# Swapping side chains on a minibinder for a CPCC domain protein

The target is a cysteine-rich CPCC domain-containing protein from Alphaproteobacteria, and the sequence here may be just one domain of it.

Target sequence: MDQFLFACPCCQFPTLSERGSYDICTICWWEDDGQDNETANQVWGGPNGPYSLARARTNFKRHGHMYDVGKGIDVVENPSRARKELLRYVDSVESAAKIELELLFRLLEKERLSR

The binder is a helical minibinder of 94 residues.

Starting sequence: SLEEAEEKFEKLRDKLKKDFENFKGKDFNKFEEFLEKSFEEFAKSFGLEKDEKLKEKVELLLDKYPNNPEYSNEEIFEFFLQMLEAFVERKFKQ

The two are predicted to dock like this:
Amino acid sequence: MDQFLFACPCCQFPTLSERGSYDICTICWWEDDGQDNETANQVWGGPNGPYSLARARTNFKRHGHMYDVGKGIDVVENPSRARKELLRYVDSVESAAKIELELLFRLLEKERLSR
Amino acid sequence: SLEEAEEKFEKLRDKLKKDFENFKGKDFNKFEEFLEKSFEEFAKSFGLEKDEKLKEKVELLLDKYPNNPEYSNEEIFEFFLQMLEAFVERKFKQ
């Protein structure tokens, strides 16, 4: 059974089961508290700490997660082989229309098991 | 119903907040255990002990927050409660 997934507002990959429900994207590690384009420059201070969505998006584009370099959780600062493989695929995707969902979910599951 | 689930969560939240006030002494190394026990109580109360999606959300929270120096235990506990509340609203919607 396929579950419809929403795009994470930080990385745009379909990792969220619902918007605004505090789901954590396991690609970029942004927690979806409901922020989107209109609020992207604001720092809301909750579970995403000092990061605005805009800053998280910039960080994601630069190094594959929401945090400043050296300020992230262990998963992103000491990535497993599985996470490196996931990010290699993620970096290769130029648009949402070109996401290969079966491959993405297989990489996400492999990364989950490595944690 | 959603209304019944929300009322039940409000009572559980109050109980868990009282538990946290009793916990928040110097025993910081046991905070992850406190969250796990609180989750187990939540899951039992709502009949969700076997809900795999909920288990994954709790595992992610435990990977993201505990031992993160940017957040106090109080802040992490509030994030934990926010996630549980959102899960109740989604699970029992309609």

The site on the target centres on strand residues Y22, D23, I24, W29 and E31. Around them are loops carrying S17 to S21, T26, G46 to G49, Y67, I73 and R115. The binder meets this surface with helices 3 and 4 and nearby loops.

All the structures and binding effects below are computed, and none has been measured. Each trial makes one swap in the parent sequence, meaning the best design up to that point, and is compared with it.

## Trial 1: Y71F

There is reason to expect that Y71F makes binding neither stronger nor weaker. The binder's Y71 sits in a loop, where it lies against target P47 and G49 and hydrogen-bonds to their backbone. Phenylalanine lacks the hydroxyl and keeps only the contact with G49. Those hydrogen bonds apparently add little here, perhaps because water satisfies the same groups about as well. The parent sequence keeps Y71.

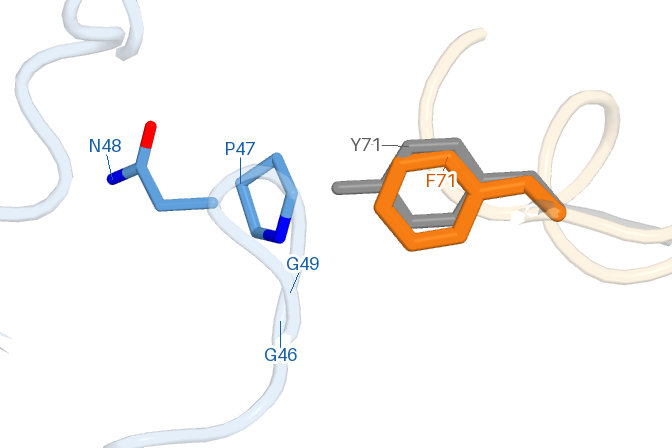
Binder Y71F beside target G46, P47, N48 and G49, with the old side chain gray, the new one orange and target residues blue. These views use one predicted model apiece and draw its polar contacts as dashes; a bond that most other predictions lack is treated as absent in the text.

## Trial 2: K93R

The short version for K93R: likely no change in binding. K93, near the binder's C-terminus, forms a salt bridge with target E18, and arginine does the same. Binder K64 also picks up a hydrogen bond to target N48, with no evident benefit. Either positive side chain seems to serve, and K93 stays.

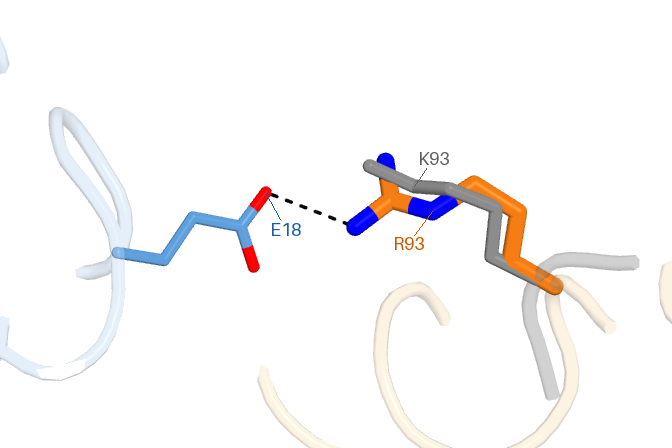
Binder K93R with target E18.

## Trial 3: F79L

Prediction: F79L in the binder weakens binding to the target. F79, on helix 4, rests against target G46 and P47, and leucine still reaches both. Elsewhere, binder R90 replaces A86 against target S21, and binder K64 gains the bond to target N48. Glycine and proline offer a good seat for a flat aromatic ring, so leucine probably covers them less well. F79 stays.

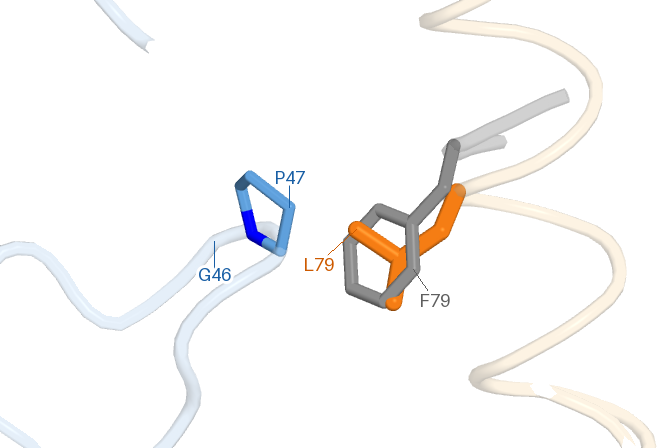
Binder F79L with target G46 and P47.

## Trial 4: Y65A

Swapping in Y65A is predicted to leave a weaker binder. Y65, in the loop after helix 3, hydrogen-bonds to target E31, while alanine has no lasting contact with the target. Its binder neighbour K64 also loses its salt bridge to E31, though it gains the bond to target N48. The tyrosine may therefore both engage E31 and help position the lysine. The swap is dropped.

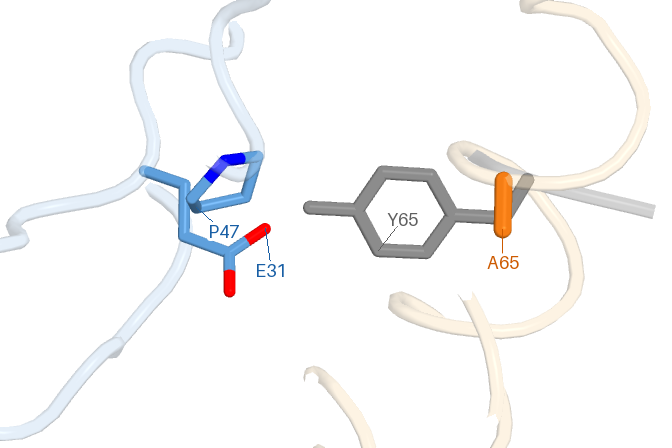
Binder Y65A with target E31 and P47.

## Trial 5: K53V

There is reason to expect that K53V makes binding weaker. K53, on helix 3, hydrogen-bonds to target Q3. Valine is short and nonpolar and finds no stable partner, and binder R90 also loses touch with target E18. The missing hydrogen bond is a plausible cause, as is the poor fit of a beta-branched residue in a helix. K53 remains.

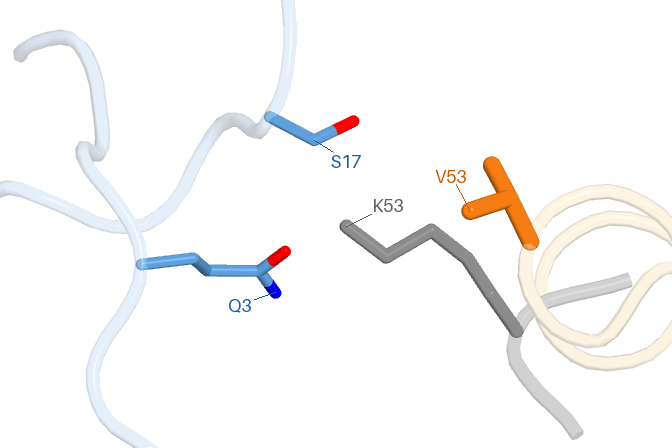
Binder K53V with target Q3 and S17.

## Trial 6: R90S

The short version for R90S: binding likely stays about level. R90, on helix 4, leans against target E18 without forming a salt bridge, and serine hydrogen-bonds to that residue instead. Binder K64 gains the bond to target N48, and binder Y65 now touches target P47. This looks like an even trade, so the parent sequence keeps R90.

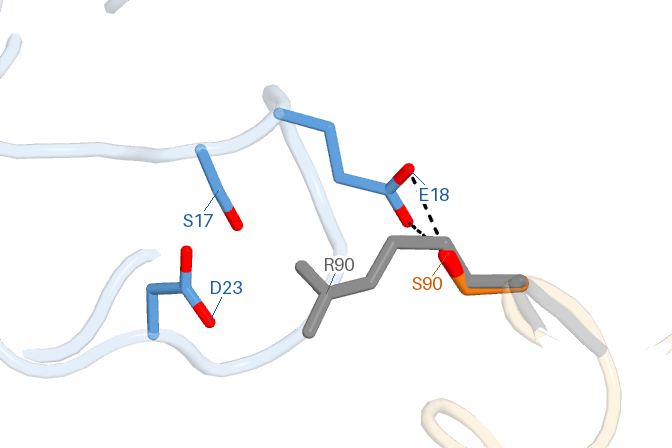
Binder R90S with target S17, E18 and D23.

## Trial 7: K57H

Modelled effect: K57H in the binder weakens binding. K57, on helix 3, forms a salt bridge with target D23. Histidine, shorter and mostly uncharged, sits against target I24 instead, and binder K64 loses its own contact with I24. New links appear, from binder K64 to the backbone of target P47 and from binder E70 to target K71, but they do not seem to repay the lost charge pair. K57 stays.

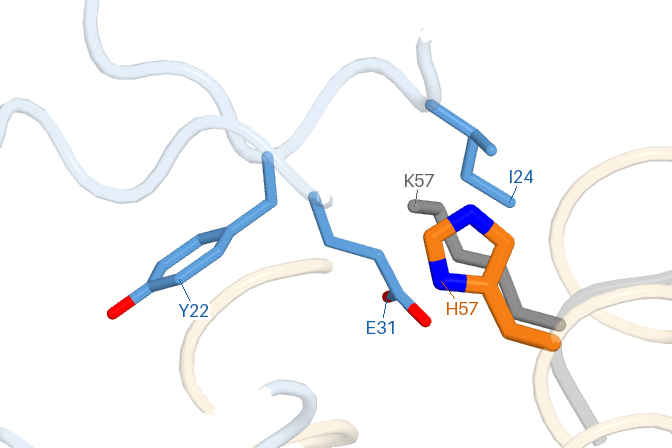
Binder K57H with target Y22, I24 and E31, the old binder laid onto the new pose.

## Trial 8: K53I

Swapping in K53I is expected to leave a weaker binder. Like valine, isoleucine gives up the hydrogen bond to target Q3 and makes no lasting contact in its place. Binder K64 bonds to target N48, but that bond has now accompanied both neutral and unfavourable swaps, so it tells us little. Since valine and isoleucine are both nonpolar and beta-branched, we cannot separate lost polarity from a less stable helix. K53 is kept.

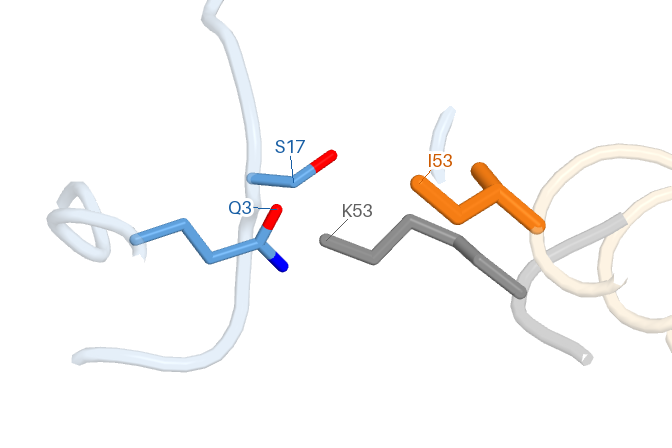
Binder K53I with target Q3 and S17.

## Trial 9: Y71P

There is reason to expect that Y71P leaves binding about where it was. Proline gives up all of the tyrosine's hydrogen bonding and packing at target P47 and G49, while binder K64 gains a contact with target I73. Together with Y71F, this suggests that the tyrosine contributes little net binding in this parent sequence. Loops also tend to accommodate proline fairly easily. With nothing gained, Y71 stays.

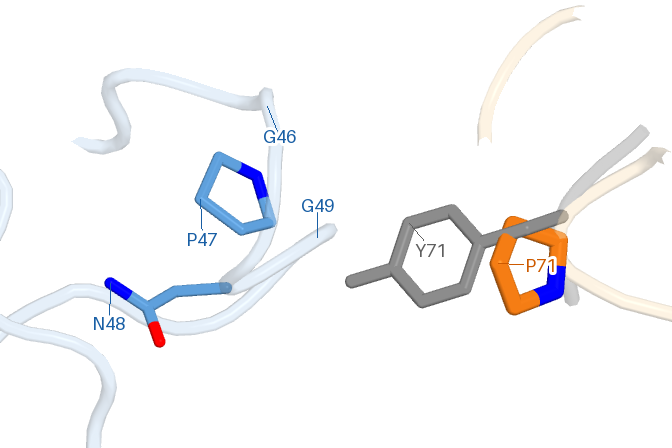
Binder Y71P with target G46, P47, N48 and G49.

## Trial 10: K64L

The short version for K64L: likely much worse binding. K64, on helix 3, uses its whole length. The hydrocarbon portion lies against target I24 and W29, while the charged tip hydrogen-bonds to the W29 backbone and pairs with target E31. With leucine, the complex has no reliable predicted arrangement, so there are no new contacts to read. Presumably a purely greasy side chain cannot satisfy the polar groups here. K64 stays.

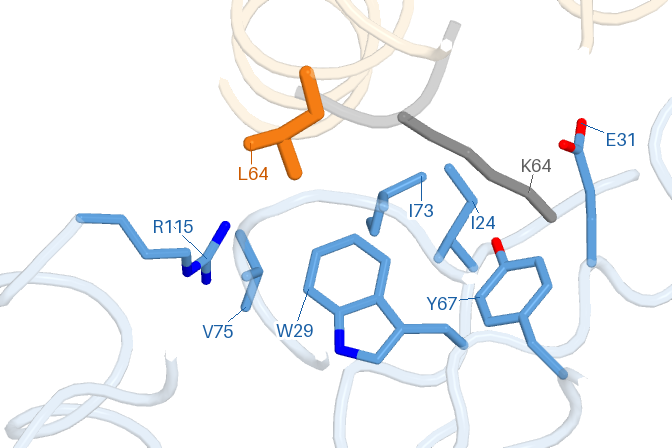
Binder K64L with target I24, W29, E31, Y67, I73, V75 and R115.

## Trial 11: L60Y

Prediction: L60Y in the binder weakens binding. L60, a helical turn before K64, nestles among target I24, T26 and W29, a largely hydrophobic patch well suited to leucine. The tyrosine variant cannot be placed on the target with confidence. My guess is that its longer, rigid side chain and hydroxyl do not fit the space. The parent sequence keeps L60.

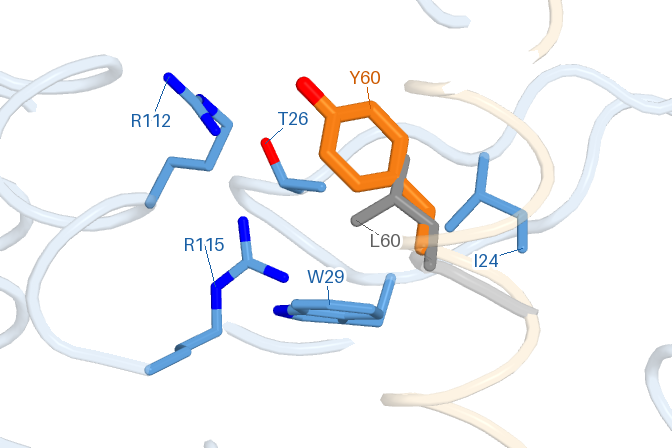
Binder L60Y with target I24, T26, W29, R112 and R115.

## Trial 12: F79V

Swapping in F79V should, by prediction, leave a weaker binder. Valine still touches target G46 and P47, just as phenylalanine and leucine do, so the identity of the partners does not explain the drop. Both smaller aliphatic residues fare worse, which points to the ring's size or flat face, either against the target or within the binder's own fold. F79 stays.

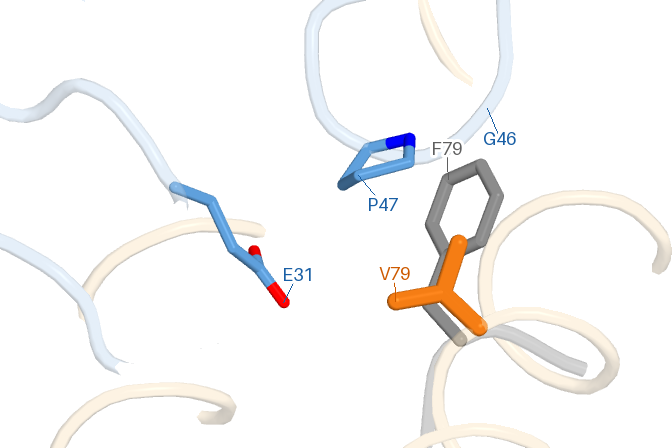
Binder F79V with target E31, G46 and P47.

## Trial 13: E70F

There is reason to expect that E70F makes binding weaker. The binder's loop residue E70 only grazes target P50, whereas phenylalanine settles against target P50 and Y51. Added contact does not explain a worse result. Possibly the loop prefers a charged, water-friendly residue here, or the ring strains it. The swap is not kept.

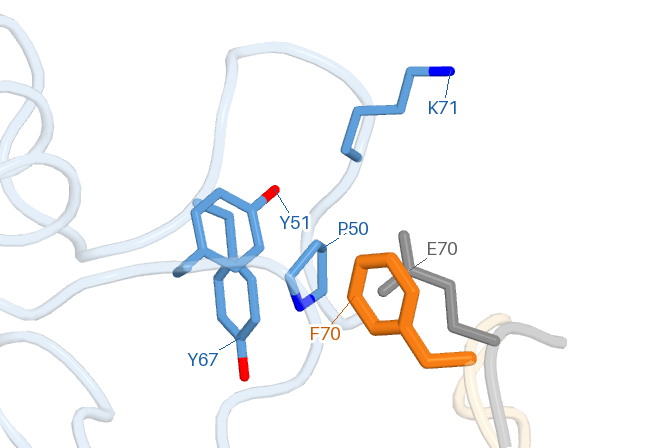
Binder E70F with target P50, Y51, Y67 and K71.

## Trial 14: K57Y

The short version for K57Y: likely far worse binding. Tyrosine cannot reproduce the lysine's salt bridge with target D23, and no trustworthy bound arrangement emerges. Histidine and tyrosine both replace a flexible, positive side chain with a ring, and both fare worse. That suggests the charge pair matters, with tyrosine's greater bulk perhaps adding to the cost. K57 remains.

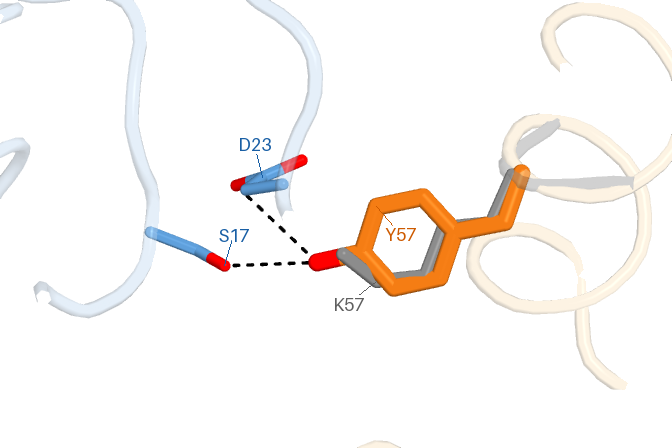
Binder K57Y with target S17 and D23.

## Trial 15: Q82M

Modelled effect: Q82M in the binder leaves binding essentially as is. Q82, on helix 4, lies against target Y22, and methionine does likewise. The two side chains are similar in length and flexibility, so the contact probably relies on shape more than on glutamine's amide. The parent sequence keeps Q82.

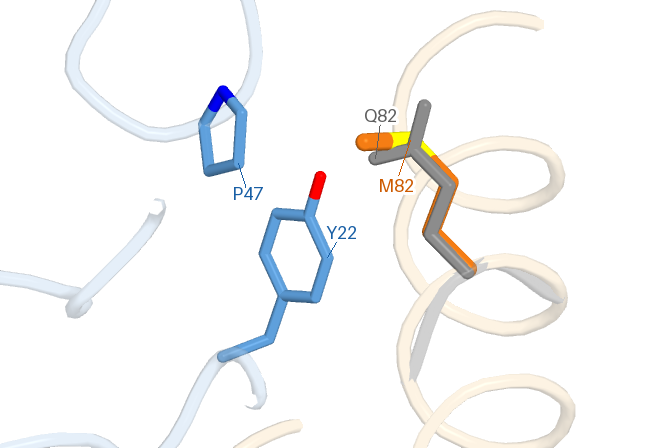
Binder Q82M with target Y22 and P47.

## Trial 16: L61F

Swapping in L61F is predicted to leave a stronger binder. Position 61, on helix 3, only brushes target I24 with either side chain, and binder K64 actually loses its hydrogen bond to the target W29 backbone. The contacts do not account for the gain. The larger ring may improve the binder's internal packing and steady the helix, but that is conjecture. L61F joins the parent sequence.

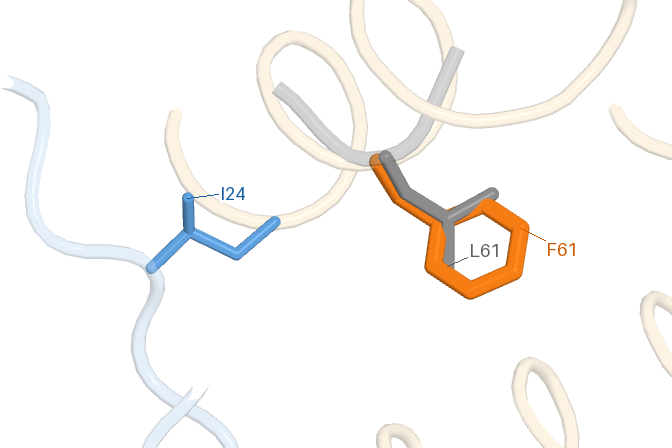
Binder L61F with target I24.

## Trial 17: Y71F

There is reason to expect that Y71F, now made alongside F61, makes binding stronger. In this parent sequence, binder Y71 hydrogen-bonds to the backbone of target G46, P47 and G49. Phenylalanine trades those bonds for close nonpolar contact with the same residues, and binder K64 gains contact with target W29.

The same swap was neutral in trial 1, where the ring touched only G49. Perhaps F61 shifts the geometry enough for the ring to lie more fully on the target loop, so a neutral swap can be worth revisiting once its surroundings change. Y71F is carried forward.

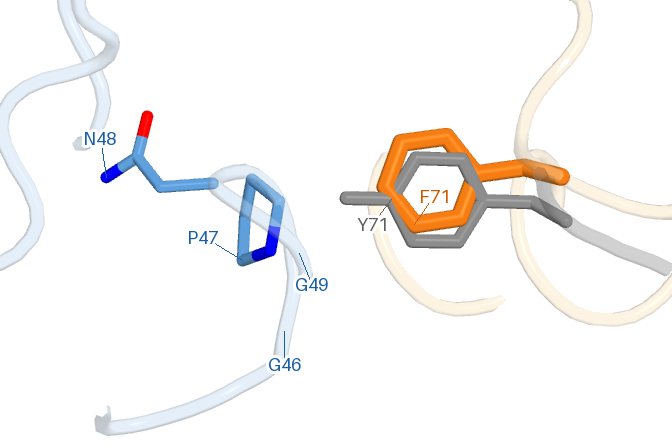
Binder Y71F with target G46, P47, N48 and G49.

## Trial 18: Q82P

The short version for Q82P: likely much worse binding. Proline still touches target Y22. Elsewhere, binder F71 loses target P47, and binder K57 gains a hydrogen bond to the backbone of target S21. Methionine was tolerated here, so the probable trouble is the backbone: proline lacks the amide hydrogen a helix needs and may distort helix 4. Q82 stays.

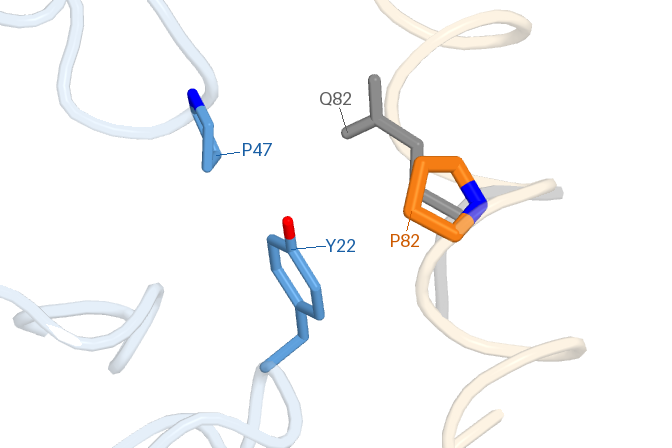
Binder Q82P with target Y22 and P47.

## Trial 19: A86R

Prediction: A86R in the binder strengthens binding to the target. A86, on helix 4, touches only target S21. Arginine keeps that contact, extends along target Y22 and hydrogen-bonds to the backbone of target G20. Binder K57 also gains a hydrogen bond to the target S21 backbone. The long side chain seems to use room that alanine leaves empty, delivering a donor to an accessible carbonyl. A86R is kept.

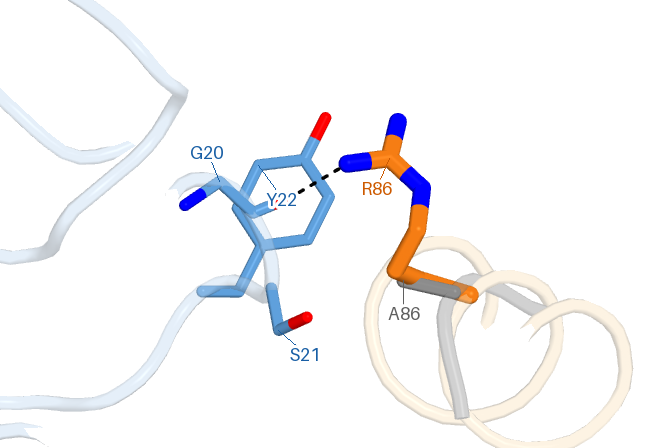
Binder A86R with target G20, S21 and Y22.

## The resulting design

The best design overall carries L61F+Y71F+A86R. It is predicted to bind far better than the starting sequence, and its interface is modelled with confidence.

Final sequence: SLEEAEEKFEKLRDKLKKDFENFKGKDFNKFEEFLEKSFEEFAKSFGLEKDEKLKEKVELFLDKYPNNPEFSNEEIFEFFLQMLERFVERKFKQ

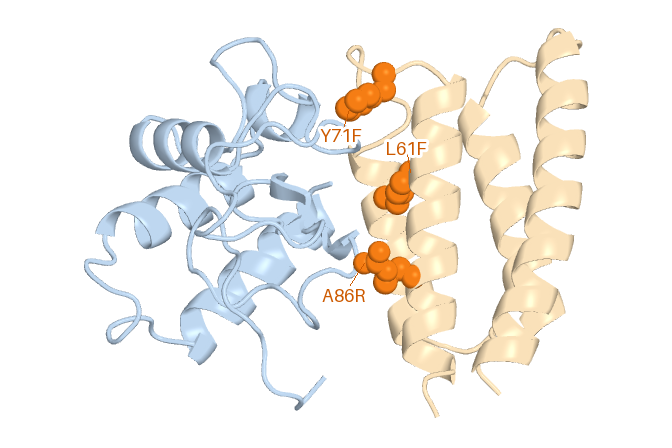
The whole final complex, with the target pale blue, the binder pale orange and the side chains that differ from the start as orange spheres.

## What this target wants from a binder

On helix 3, the predictions favor leucine at binder position 60 against target I24, T26 and W29, flanked by lysines. K57 pairs with target D23, and K64 pairs with target E31 while lying along I24, W29 and I73. Binder Y65 also bonds to E31. Binder D63 pairs with target R115, though it was never varied. Phenylalanine is favored at 61 despite hardly meeting the target.

Against the target's G46 to G49 loop, the predictions favor aromatic rings: the binder's F79 and, with F61 present, F71. On helix 4, binder position 82 accepts glutamine or methionine against target Y22, and 86 benefits from arginine reaching target G20 to Y22. Binder R90 ends up bonding to target E18, R19 and S21, although serine did equally well in the starting design.

The binder swaps predicted to cost most are leucine at 64, tyrosine at 57 and proline at 82. The predictions also argue against histidine at 57, tyrosine at 60, alanine at 65, phenylalanine at 70, smaller aliphatic residues at 79, and valine or isoleucine at 53.